# Side-chain replacements in an antibody Fv against a DUF5678 protein

The target is a DUF5678 domain-containing protein from Candidatus Bathyarchaeota archaeon.

Target sequence: MQSEYLAMFDDHEQNWAWFKKNYQQLLKKFNREYVAIYQRKVVDHDKDLSHLAKRVRANYPSNRVLVEYVTSEKIVLVL

Starting Fv, with heavy and light chains each numbered sequentially: VH: EVKLVESGGGLVQPGGSLKLSCATSGFTFGFSFLYWVRQNSEKRLEWVAFIEVLWGDTFYADIVKGRFTISRDNAKNTLYLQMSRLKSEDTAMYYCTRLVYIFLPNSPIHNVLADWGQGTLVTVSA VL: DIQMTQTTSSLSASLGDRVTISCRASQDFKNRVNWYQQKPDGTVKLLIFYASNLQSGVPSRFSGSGSGTDYSLTISNLEQEDIATYFCQQLVRGIVTFGGGTKLEIL

All structures and outcomes here are computed predictions, and none has been checked by experiment.

Design 1. The replacements are heavy F33→D/F59→Y/Y101→F. In the starting Fv, heavy F33 rests against target F9 and H12, heavy F59 against target Y5, and heavy Y101 against target W16. Given these changes, the model would expect greatly diminished binding, so the starting Fv remains the working design. The variant has no reliable placement on the target. A charge in place of the ring at heavy 33 is a plausible cause, but this design cannot separate the three replacements.

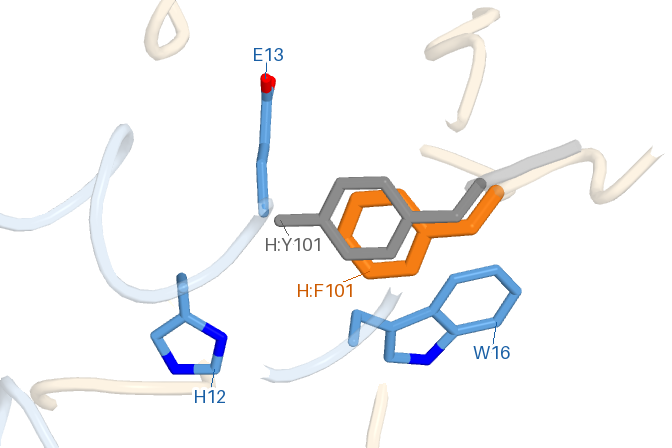
Heavy Y101→F, laid onto the earlier pose, beside target H12, E13 and W16, with the old side chain gray, the new one orange and target residues blue. Throughout, dashed lines are the polar contacts of just the one model drawn; the text goes by what most predictions agree on, which may be fewer bonds.

Design 2. Heavy N111→Y/light R93→M alters two polar residues. Heavy N111 hydrogen-bonds to target E13, while light R93 lies against target L6 and forms a salt bridge with target D10. Per the model, binding moves downward relative to the working design, and neither replacement is kept. The binder shifts: the tyrosine only grazes target H12 and E13, the methionine meets target L6 and F9, and heavy Y101 leaves target W16. Depriving the target's carboxylates of their partners probably contributes to the decline.

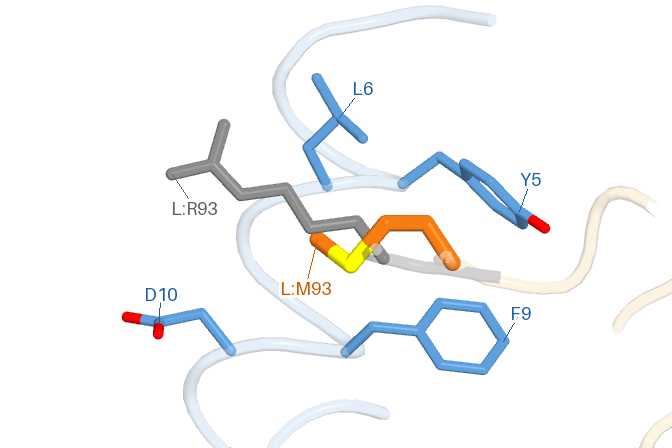
Light R93→M with target Y5, L6, F9 and D10.

Design 3. Heavy F33→N, on its own, removes the ring that touches target F9 and H12. Against this target, the replacement is predicted to be strongly unfavorable, and it is dropped. The model cannot settle on a bound arrangement. Asparagine is neutral, so a charge is not needed to cause trouble here; the site appears to depend on the broad nonpolar face of phenylalanine.

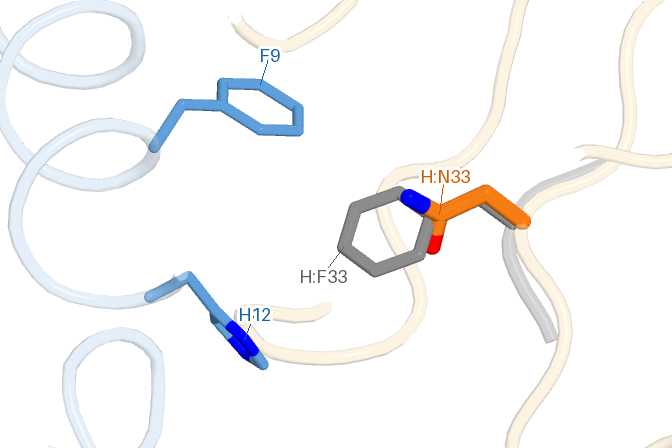
Heavy F33→N, laid onto the earlier pose, with target F9 and H12.

Design 4. Heavy L104→I/N111→Q makes two conservative replacements in CDR-H3, where the leucine touches target L79 and the asparagine bonds to target E13. Given this pair, the model would expect essentially unaltered binding, and the working design stands. The isoleucine makes no lasting contact, and the glutamine just brushes target F9. New hydrogen bonds, from heavy D57 to target N63 and from heavy Y101 to target H12, may offset the losses.

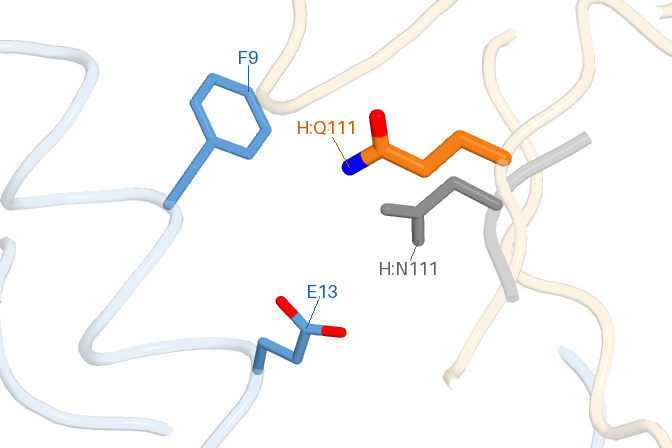
Heavy N111→Q with target F9 and E13.

Design 5. Heavy Y101→F, now alone, removes the hydroxyl from a ring that lies against target W16. Per the model, binding moves upward, and this becomes the working design. The phenylalanine keeps target W16 and also reaches target F9, H12 and E13. Without a hydroxyl that needs water or a bonding partner, the ring can probably settle closer to the helix. Design 1 contained the same replacement, which shows how companions can hide a favorable change.

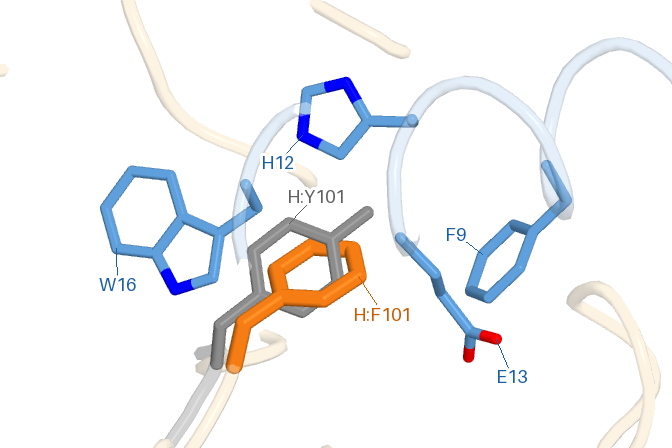
Heavy Y101→F with target F9, H12, E13 and W16.

Design 6. The replacements are heavy F33→A/F103→R/N111→I. Heavy F33 touches target F9 and H12; heavy F103 touches target A17, K20 and K21; heavy N111 meets target F9 and bonds to E13. The predicted effect is strongly unfavorable, and the set is discarded. In a shifted pose, the alanine loses contact, the arginine lies against target W16 and I75, and the isoleucine retains only target F9. Losing the ring at heavy 33 could be enough to explain this, though the missing hydrogen bond may add to it.

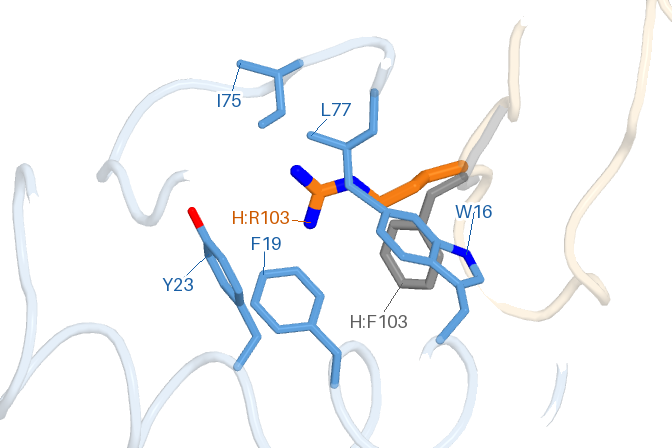
Heavy F103→R, with the old binder laid onto the new pose, among target W16, F19, Y23, I75 and L77.

Design 7. Heavy F31→Q/F33→I comes with light G94→D. Heavy F31 sits on target Y34, L49 and V67, heavy F33 covers target F9 and H12, and light G94 skims target F9. Given these replacements, the model would expect much weaker binding, so none is carried forward. No trustworthy pose emerges. The loss of both CDR-H1 rings from largely nonpolar surfaces is a likely cause, although the new aspartate could also matter.

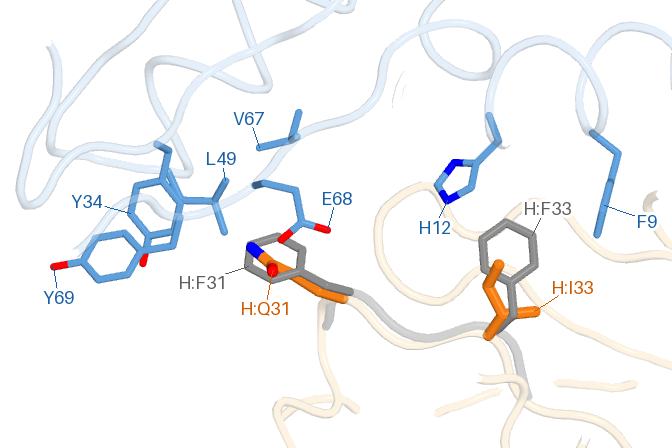
Heavy F31→Q/F33→I, laid onto the earlier pose, with target residues including F9, H12, Y34, L49 and V67.

Design 8. Heavy F103→D/N111→Y replaces the ring beside target A17, K20 and K21 and the amide beside target F9 and E13. Per the model, binding moves neither appreciably up nor down, and the working design is retained. The aspartate hydrogen-bonds to target W16 and forms a salt bridge with K20, while the tyrosine touches target F9 and bonds to H12. Light R32 also pairs with target E13. However, heavy F33 and F101 lose some packing, so the polar gains may simply balance those losses.

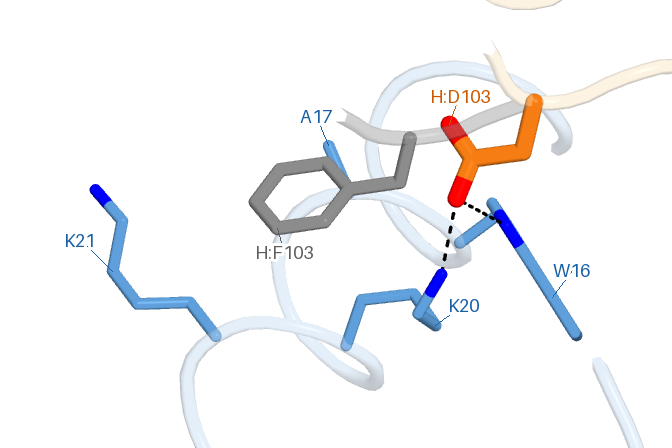
Heavy F103→D with target W16, A17, K20 and K21.

Design 9. Heavy F103→Q/N111→V changes the same residues, again starting from the ring on target A17, K20 and K21 and the amide at target F9 and E13. For this target, the pair is computed to be very unfavorable, and it is not kept. The glutamine touches only target K20, and the valine, whose side chain cannot hydrogen-bond, scarcely reaches target E13. Unlike in designs 4 and 8, nothing new appears to compensate, which may explain the large drop.

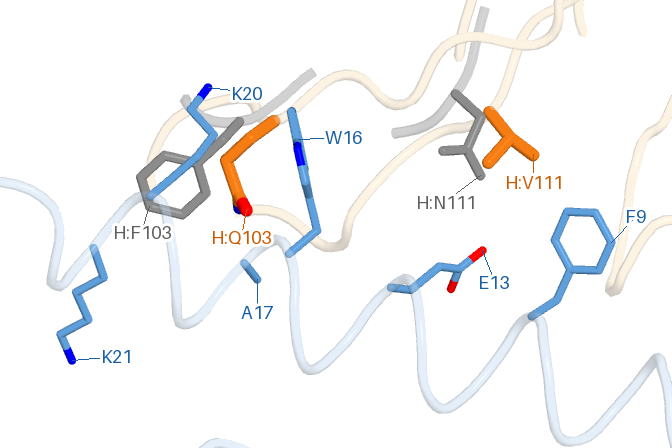
Heavy F103→Q/N111→V with target F9, E13, W16, A17, K20 and K21.

Design 10. The replacements are heavy N106→E/I109→V. The asparagine has no regular partner on the target, and the isoleucine rests on target E13, W16 and A17. Given this pair, the model would expect improved binding, and both enter the working design. The glutamate likewise finds no lasting partner, while the smaller valine touches target W16 and A17. The contacts do not explain the gain, and neither replacement can be credited alone.

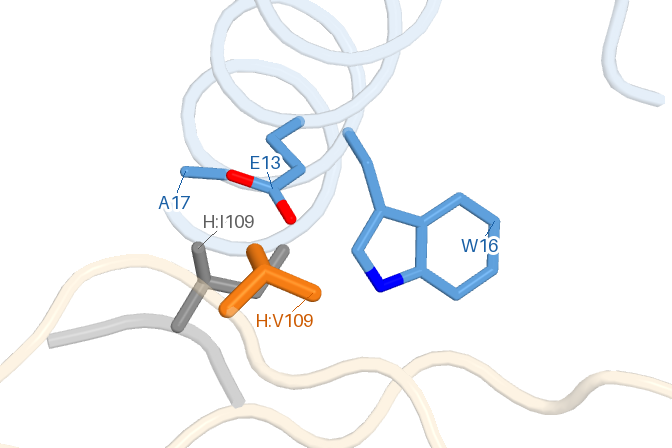
Heavy I109→V with target E13, W16 and A17.

Design 11. Heavy F31→Y/F33→V/F59→T replaces three phenylalanines. Heavy F31 contacts target Y34, L49 and V67, heavy F33 contacts target F9 and H12, and heavy F59 contacts target Y5 and M8. Per the model, binding moves sharply downward, leaving the working design as it is. The predicted arrangement is too uncertain to assign contacts. Valine is hydrophobic but may be too small to stand in for heavy F33, although the other replacements could share the blame.

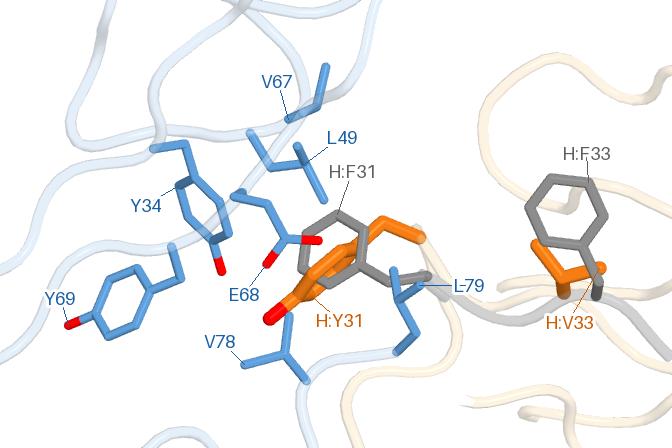
Heavy F31→Y/F33→V with target Y34, L49, V67, E68, Y69, V78 and L79.

Design 12. Heavy F33→Y comes with light R32→D/R93→L. Heavy F33 lies on target F9 and H12, light R32 forms a salt bridge with target E13, and light R93 forms another with target D10 while touching L6. The combination is predicted to be highly unfavorable and is set aside. No dependable pose is found. Both arginine charges are gone, the aspartate may repel target E13, and the added hydroxyl may fit poorly, but these possibilities cannot be separated.

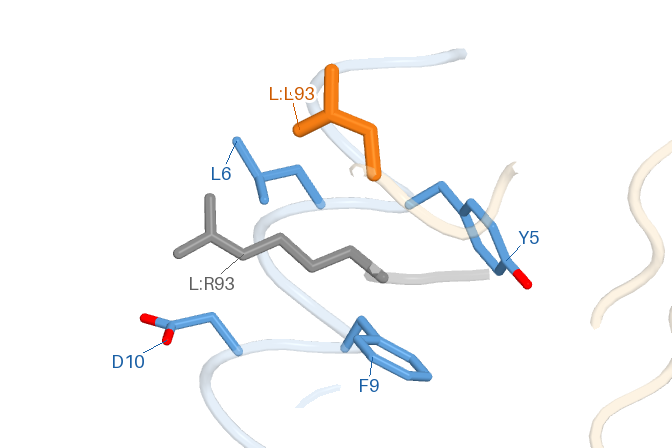
Light R93→L with target Y5, L6, F9 and D10.

Design 13. Heavy F31→L exchanges the ring on target Y34, L49 and V67 for a branched aliphatic side chain. Given this replacement, the model would expect roughly unchanged binding, and it is not adopted. Leucine touches the same target residues, suggesting that this patch accepts nonpolar bulk without requiring an aromatic ring.

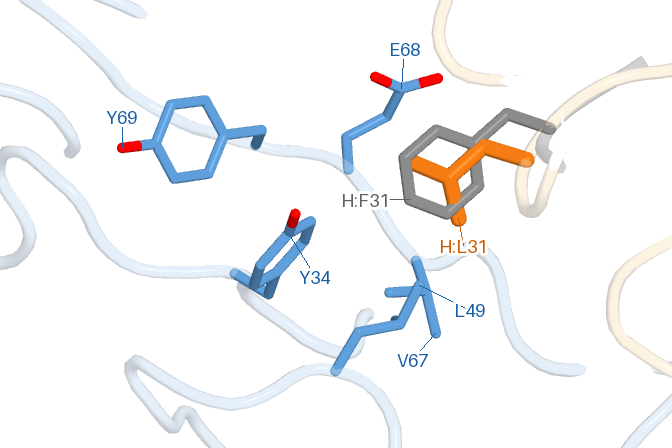
Heavy F31→L with target Y34, L49, V67, E68 and Y69.

Design 14. Heavy G30→A/F31→L changes both the ring on target Y34, L49 and V67 and the neighboring glycine, which makes no consistent contact. Per the model, binding moves upward, and the pair joins the working design. The leucine covers the same patch, and the alanine lightly touches target L49. Comparison with design 13 points to the alanine, at least alongside this leucine. Its contact is so slight that it may act mainly by restraining the loop, since alanine permits fewer backbone conformations than glycine.

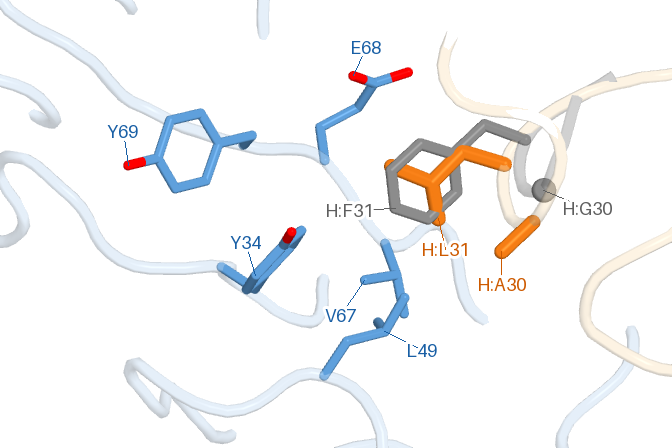
Heavy G30→A/F31→L with target Y34, L49, V67, E68 and Y69.

Design 15. The replacements are heavy E52→H/D57→H/F103→L. Heavy E52 grazes target M8, H12 and N63, heavy D57 grazes target M8 and N63, and heavy F103 rests on target W16, A17 and K20. Against this target, the set is predicted to be favorable, and all three are carried forward. Heavy H52 only brushes target M8, but heavy H57 sits against target M8 and N63, and heavy L103 meets target W16 and K21. Heavy Y35 also gains a hydrogen bond to target Y5. Removing carboxylates near the nonpolar target M8 may make that surface easier to bury, though no replacement is isolated.

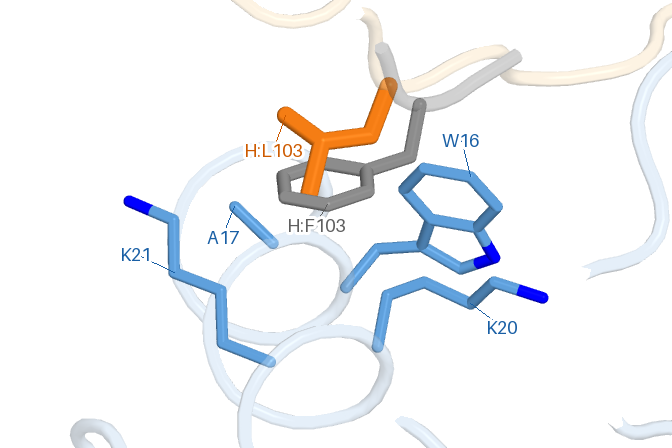
Heavy F103→L with target W16, A17, K20 and K21.

Design 15 is the best overall, carrying heavy G30→A/F31→L/E52→H/D57→H/Y101→F/F103→L/N106→E/I109→V with an unchanged light chain. Its predicted binding is far better than that of the starting Fv, and the model is confident of its interface.

Final sequences: VH: EVKLVESGGGLVQPGGSLKLSCATSGFTFALSFLYWVRQNSEKRLEWVAFIHVLWGHTFYADIVKGRFTISRDNAKNTLYLQMSRLKSEDTAMYYCTRLVFILLPESPVHNVLADWGQGTLVTVSA VL: DIQMTQTTSSLSASLGDRVTISCRASQDFKNRVNWYQQKPDGTVKLLIFYASNLQSGVPSRFSGSGSGTDYSLTISNLEQEDIATYFCQQLVRGIVTFGGGTKLEIL

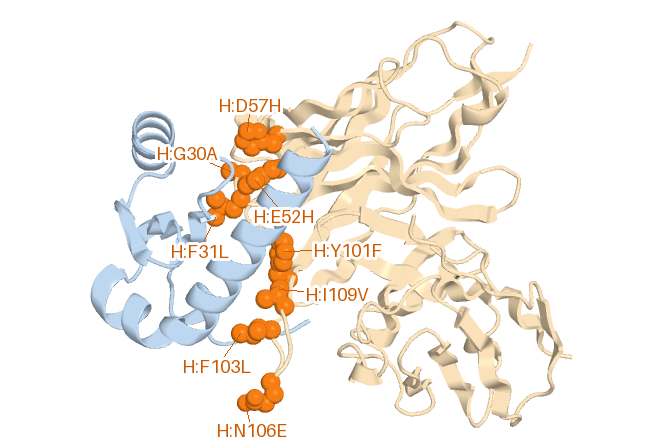
The whole final complex, with the target pale blue, the binder pale orange and side chains that differ from the start as orange spheres.

The predictions favor a binder that covers the target's helical face at F9, H12 and W16 with phenylalanines at heavy 33 and 101. Smaller nonpolar side chains serve at heavy 103 and 109, while heavy F50, H57 and F59 cover the area around target Y5 and M8. The target patch of Y34, L49 and V67 accepts phenylalanine or leucine at heavy 31, with leucine faring better beside alanine at heavy 30. Nearby, heavy W55 packs broadly and hydrogen-bonds to the backbone of target S62 and V65, although no design tests its importance.

The predictions also favor keeping polar partners for the target's acidic residues: light R93 for target D10 and heavy N111 for target E13. They disfavor giving up those bonds without compensation. Above all, they disfavor replacing heavy F33: every design that does so is predicted to bind far worse, though only asparagine is tested there alone.